User: A histidine on one helix of my target, an insulinase family protein from Pseudomonas viridiflava, meets three side chains of an antibody Fv. Both are numbered sequentially along each chain.

The target is: GKRWQTQASPSSESAVVLFCPAPSASAEDEAARRMLAHLLQARFYQRLRVELQLGYAVFSGIRQIDGTTGLLFGVQSPVCDVDQLVAHIEDFLSALPELITNA

The starting Fv is: VH: QVQLQESGPGLVKPSETLSLTCTVSGYSISRGGSWGWIRQPPGKGLEWIGSILANRRAYYNPSLKTRVTISVDTSKNQFSLKLSSVTAADTAVYYCARRALVEGADGSPSYYGLDIWGQGTMVTVSS VL: QSALTQPPSASGSPGQSVTISCTGTSSDVRDMNLVSWYQQHPGKAPKLMIYEATKRPSGVPDRFSGSKSGNTASLTVSGLQAEDEADYYCSSLIRGLKYVFGGGTKLTVL

Folding the sequences together gives this model.
Amino acid sequence: GKRWQTQASPSSESAVVLFCPAPSASAEDEAARRMLAHLLQARFYQRLRVELQLGYAVFSGIRQIDGTTGLLFGVQSPVCDVDQLVAHIEDFLSALPELITNA
Amino acid sequence: QVQLQESGPGLVKPSETLSLTCTVSGYSISRGGSWGWIRQPPGKGLEWIGSILANRRAYYNPSLKTRVTISVDTSKNQFSLKLSSVTAADTAVYYCARRALVEGADGSPSYYGLDIWGQGTMVTVSS
Amino acid sequence: QSALTQPPSASGSPGQSVTISCTGTSSDVRDMNLVSWYQQHPGKAPKLMIYEATKRPSGVPDRFSGSKSGNTASLTVSGLQAEDEADYYCSSLIRGLKYVFGGGTKLTVL
């Protein structure tokens, strides 16, 4: 399941990180996961940073956390609060099948 | 060049709903930006009403939030304002406007102001 | 909603410099980094003159400059010309993806 980490600075900015654990891994699936991660990195950045203009530290990629491999998504924003960032990331994830098919 | 134009009735009766549409040409709303409504009562200052993003999420001035709805129709490249239960205090010039993202020379993001505005349309609330 | 406070009027003679202040008075205005300035002539839509407190859009003369210090942003118009007579508004994009506008300053060229 999804794992969220959120942070708000009293001075200026909010940040959200989402970790999506991968299912079990095989060597063959690793290459497919790397390709998917690169496509998602570009799409995530394009959607949240460029199209929606939500923040300037917008990143994603494959990470290993506590021995578990998965996809990480992160956003830092001077203008959104945490609830807004969570909602926008969830919107992005809900559109993934369509984004991947059209890519 | 990007242009914004407001359209809608100039006269609205008290207690009814004010409804305006902003037509965007030269730029697709789905490509990004923040699309806003601002009003200015005669002889007074500017008041932000609300804004909408391409993913249809809208953000509103808290003083108007219970009465305002902003929507976007990407197929028509338009965004719209509905303000319910109007009174004489809602008489104003209504503007639509865009905020765009501007990349700095070093690639850093810039939160641009409202760079493109419509001409404005006067809406009078009168019985 | 939180206000940005501007003086209601300012004036100067041609060729002089005039500075208009914009002060944040509420916790909703987190800092002055996201302040914009707009010029509005009578009967016209506002025009963006300054964004992010100090940056000038393409096509705005460099005699318009912005600055900030603490919770105050300022617009300076140097080499004042007759066409600079207009209303000037500051605004800020604030937490929650909301905007706030100041009350406006009427600039008179004497």

How do they fit together?

Reply: Every structure and binding outcome here is a computational prediction, not a measurement. That histidine, target His88, hydrogen-bonds with VH Asn55 and Tyr59 and lies against VH Arg57. CDR-H3 covers target Arg49, Gln53 and Tyr56, while CDR-L3 follows the target loop around Val79. Each step is compared with the reference, the best design so far.

User: What does VH alanine 58 to threonine do?

Reply: Ala58, in CDR-H2, has no lasting target contact. The substitution is predicted to be damaging, and no reliable pose emerges. Contacts do not explain this, though a branched side chain might disturb the loop.

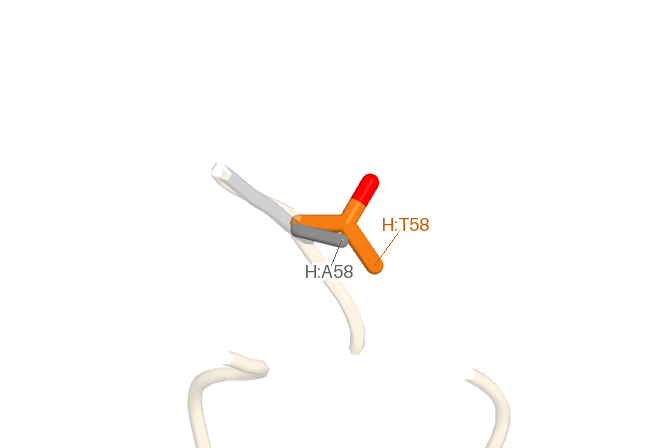
VH alanine 58 to threonine, overlaid on the earlier pose, has no target residue close enough to draw; close-ups show old side chains gray, new ones orange and target residues blue. In every panel, a dashed line is a polar contact in that particular model; the text goes by what most predictions agree on, which may be fewer bonds.

User: And VH arginine 57 to methionine?

Reply: Arg57 rests on target Ala87 and His88 and forms a salt bridge with Asp91. The predicted effect is positive, making this the reference. Met57 lies against all three, and the VH Ser110 backbone gains a hydrogen bond to target Gln53. Covering this helix seems to matter more than pairing charges.

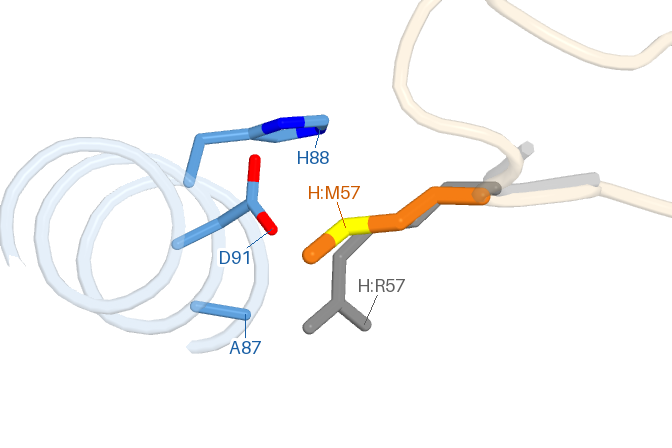
VH arginine 57 to methionine, with target Ala87, His88 and Asp91.

User: What about VH tyrosine 59 to glutamine with VL arginine 95 to valine?

Reply: Tyr59 leans on target Gln84 and hydrogen-bonds to His88; Arg95 bonds to the backbone of target Ser9 and Ser12. The pair is predicted to be severely damaging, leaving no dependable pose. Losing either the ring or arginine's hydrogen bonds could be responsible.

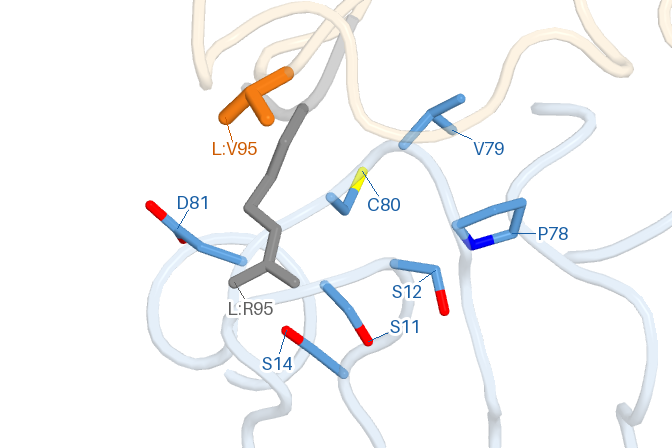
VL arginine 95 to valine, with target Ser12, Val79, Asp81 and neighbors.

User: Suppose VH asparagine 55 to glutamine accompanies VL glycine 96 to arginine.

Reply: Asn55 touches target Leu52 and bonds to His88, while Gly96 uses its backbone to bond with target Val79 and Gln84. The predicted effect is strongly negative, and the placement becomes uncertain. A longer amide may overshoot the histidine, or arginine may crowd the backbone pairing.

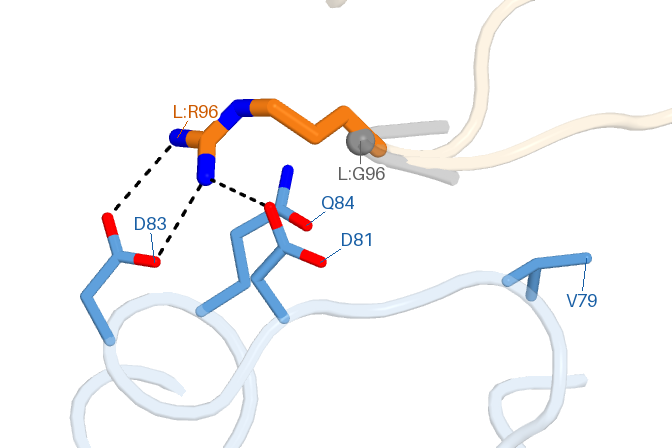
VL glycine 96 to arginine, with target Val79, Asp81, Asp83 and Gln84.

User: How about VH leucine 53 to valine plus VH tyrosine 59 to asparagine?

Reply: Leu53 sits against target Leu52, and Tyr59 spans Gln84 and His88. Together the substitutions are predicted to be highly damaging. No convincing complex forms, perhaps because the shorter side chains cannot reach their partners.

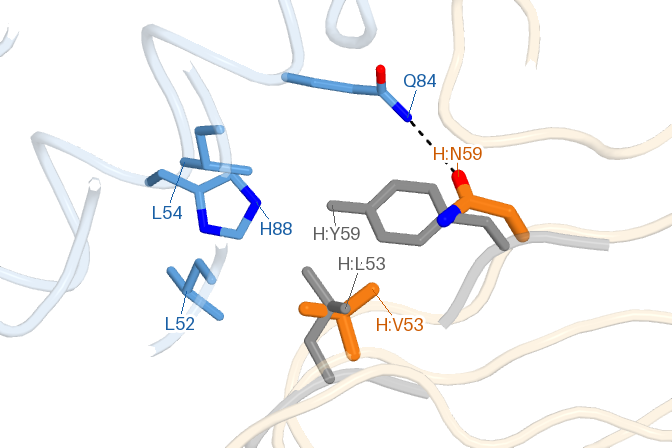
VH leucine 53 to valine and tyrosine 59 to asparagine, with target Leu52, Leu54, Gln84 and His88.

User: What happens with VH tyrosine 111 to aspartate?

Reply: This CDR-H3 tyrosine covers target Pro78 and Val79 and hydrogen-bonds to the Gly55 backbone. The predicted effect is negative. Asp111 finds no steady partner, and the backbone bonds from VH Gly107 to target Arg49 and VH Ser110 to Gln53 disappear. A small charged group probably cannot replace a ring on this largely nonpolar patch.

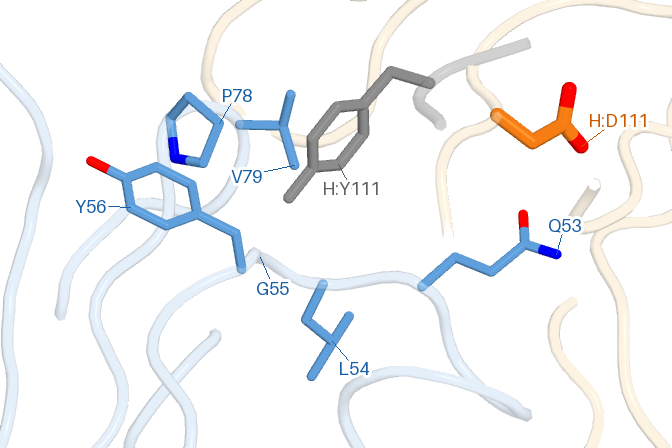
VH tyrosine 111 to aspartate, with target Gly55, Pro78, Val79 and neighbors.

User: And VH methionine 57 to serine?

Reply: Met57 covers target Ala87, His88 and Asp91. Serine is predicted to be damaging. It only grazes His88, and CDR-H3 loses several contacts, although VH Tyr111 gains one with target Gln53. Since arginine and methionine both fare better, length appears to matter here.

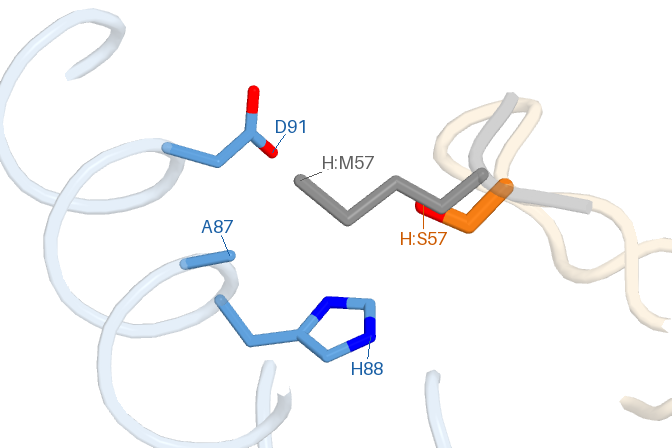
VH methionine 57 to serine, with target Ala87, His88 and Asp91.

User: What of VH proline 109 to phenylalanine with VL leucine 97 to arginine?

Reply: Pro109 rests on target Arg49 and Tyr56. Leu97 contacts target Val79 and Cys80 and pairs with the Val79 backbone. The predicted effect is sharply negative, with no trustworthy pose. Removing proline may loosen CDR-H3, or a charge may suit the nonpolar site of Leu97 poorly.

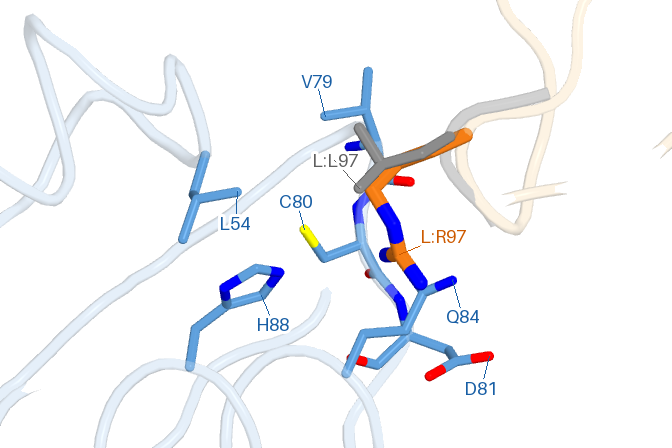
VL leucine 97 to arginine, overlaid on the earlier pose, with target Val79, Cys80 and neighbors.

User: And VL leucine 93 to lysine?

Reply: Leu93, in CDR-L3, makes a hydrophobic contact with target Val79. This substitution alone is predicted to be very damaging, and the Fv has no well-defined placement. The likely cost is burying a charge against valine.

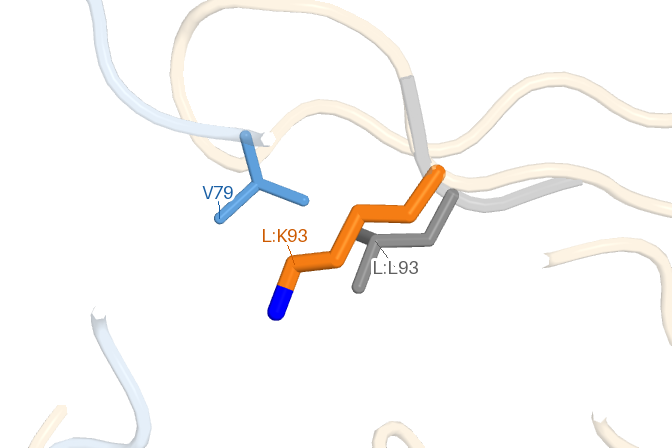
VL leucine 93 to lysine, with target Val79.

User: What does VH serine 110 to threonine do?

Reply: Ser110 bonds to target Gln53 through its backbone. Threonine is predicted to be tolerated, and the reference stays. Thr110 has no persistent contact, but the VH Ser108 backbone picks up target Arg49, possibly compensating.

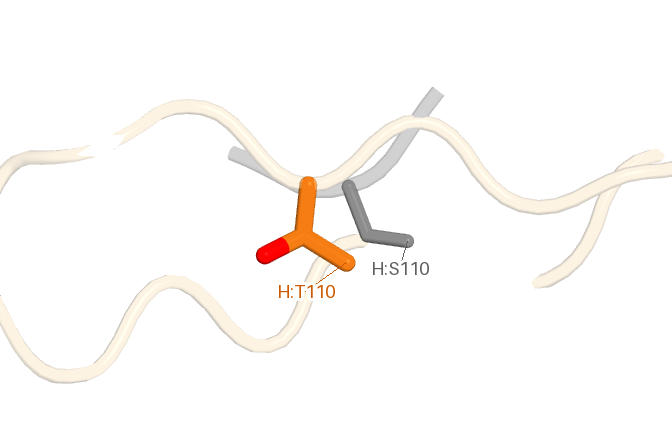
VH serine 110 to threonine, with no target residue close enough to draw.

User: How about VH asparagine 55 to methionine with VH tyrosine 59 to histidine?

Reply: Both original residues hydrogen-bond to target His88, with Asn55 also touching Leu52 and Tyr59 touching Gln84. A large negative effect is predicted. Met55 loses contact, His59 just brushes Gln84, and VH Gly33 loses its backbone bond with target Glu51. VH Arg56 gains a salt bridge to target Asp91 as Met57 leaves it, apparently too little to offset losing both histidine bonds.

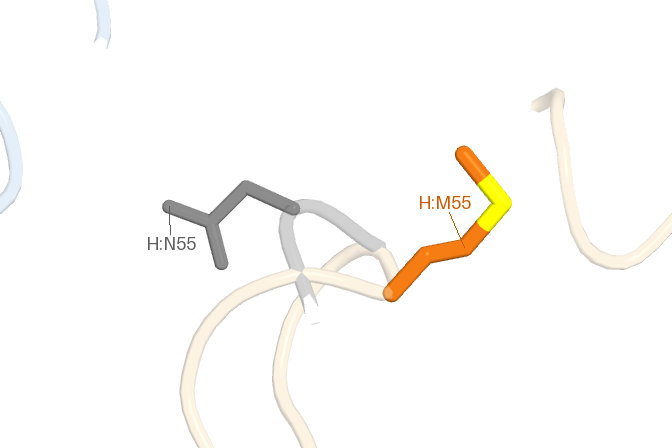
VH asparagine 55 to methionine, with the old binder overlaid on the new pose and no target residue close enough to draw.

User: What if VH glutamate 103 to methionine is combined with VH serine 110 to threonine?

Reply: Glu103 only skims target Tyr45, Arg49 and Val50, while Ser110 has its backbone bond to Gln53. The predicted effect is neutral, so neither is kept. Met103 makes no stable contact and Thr110 grazes Arg49. VH Pro109 trades target Tyr56 for Tyr45 amid other shifts, suggesting that this stretch can settle in several ways.

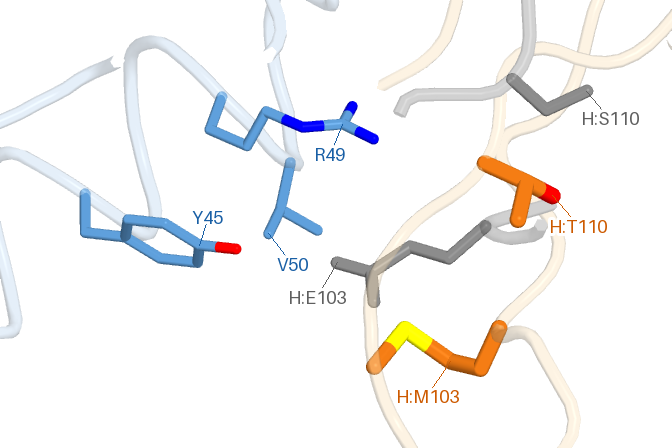
VH glutamate 103 to methionine and serine 110 to threonine, with target Tyr45, Arg49 and Val50.

User: And VH alanine 100 to glycine with VL leucine 97 to methionine?

Reply: The Ala100 backbone bonds to target Gln53; Leu97 lies along target Val79 and Cys80. This step is predicted to be advantageous, and both substitutions enter the reference. Met97 preserves leucine's contacts, including the backbone pairing, while Gly100 hardly touches Gln53. VH Tyr111 gains target Gln53 and Tyr56, VH Tyr112 also reaches Tyr56, and VH Gly107 and Pro109 lose contacts. Glycine may let the loop resettle, or methionine may fit better; neither can be credited alone.

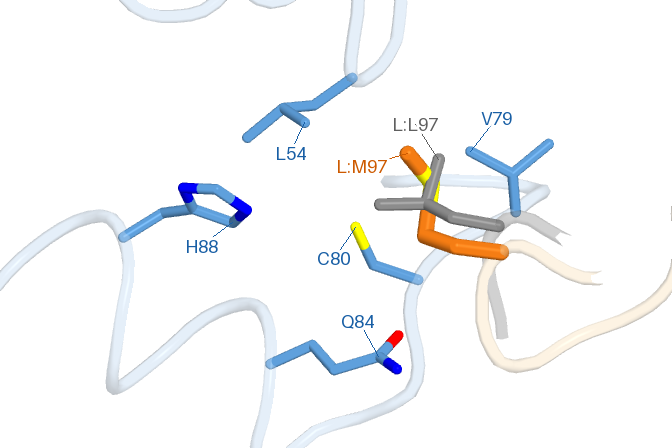
VL leucine 97 to methionine, with target Leu54, Val79, Cys80, Gln84 and His88.

User: What about VH leucine 53 to methionine plus VH tyrosine 111 to asparagine?

Reply: Leu53 meets target Leu52, and Tyr111 now lies on Arg49, Gln53 and Tyr56. The combination is predicted to be damaging. Met53 still reaches Leu52, but Asn111 scarcely touches Gln53 and VH Tyr112 leaves target Pro78, despite new hydrogen bonds elsewhere. The missing ring is the likelier cause, given the aspartate result.

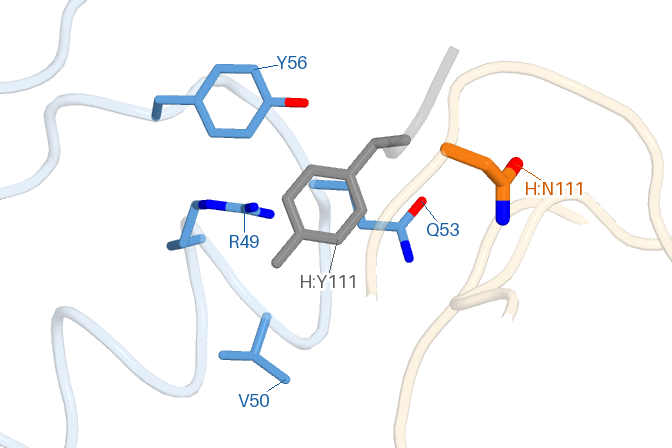
VH tyrosine 111 to asparagine, with target Arg49, Val50, Gln53 and Tyr56.

User: And VH arginine 99 to serine with VL glutamate 52 to valine?

Reply: Arg99 lightly touches target Gln53, as Glu52 does target Tyr56. The predicted effect is strongly negative. Ser99 still grazes Gln53, Val52 makes no regular contact, and VH Pro109 replaces Tyr112 against target Tyr56. These small contact changes do not explain so large a loss.

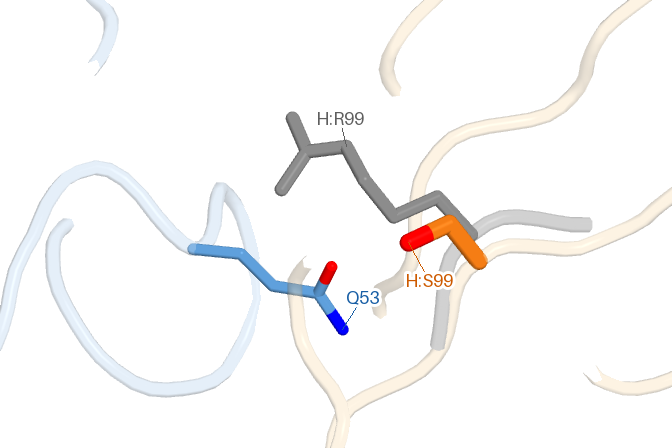
VH arginine 99 to serine, with target Gln53.

User: Which design is best overall?

Reply: The one carrying VH Met57, VH Gly100 and VL Met97. It is predicted to be far better than the start, with moderate confidence in its interface.

Its sequence is: VH: QVQLQESGPGLVKPSETLSLTCTVSGYSISRGGSWGWIRQPPGKGLEWIGSILANRMAYYNPSLKTRVTISVDTSKNQFSLKLSSVTAADTAVYYCARRGLVEGADGSPSYYGLDIWGQGTMVTVSS VL: QSALTQPPSASGSPGQSVTISCTGTSSDVRDMNLVSWYQQHPGKAPKLMIYEATKRPSGVPDRFSGSKSGNTASLTVSGLQAEDEADYYCSSLIRGMKYVFGGGTKLTVL

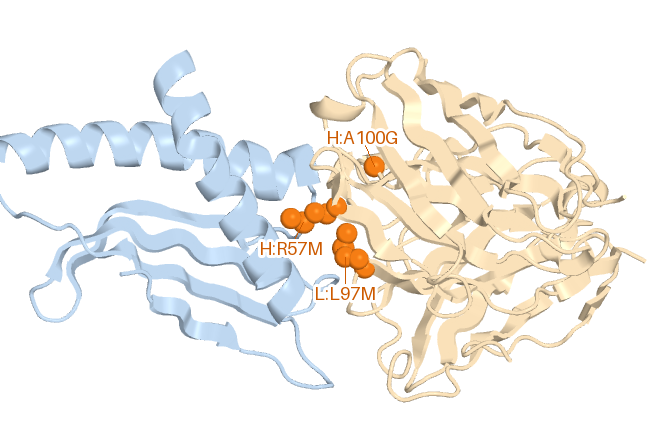
The whole final complex, with the target pale blue, the binder pale orange and side chains that differ from the start as orange spheres.

User: What does this target want from a binder?

Reply: Around target His88, the predictions favor a long, uncharged side chain at VH 57, with VH Asn55 and Tyr59 supplying hydrogen bonds and VH Leu53 covering target Leu52. At target Val79, they favor nonpolar residues at VL 93 and 97 and backbone pairing through VL Gly96 and Met97, with VL Arg95 reaching the backbone of target Ser9 and Ser12. Between these sites, they favor the rings of VH Tyr111 and Tyr112 against target Tyr56 and its surroundings. Support for VH 53, 55 and 59 and VL 95 to 97 comes only from paired substitutions, and VH Tyr112 is never varied.

The predictions disfavor lysine at VL 93, small polar residues at VH 57 or 111, and threonine at VH 58. They also suggest caution with VH Arg99 and VL Glu52, whose joint replacement is costly although both barely reach the target.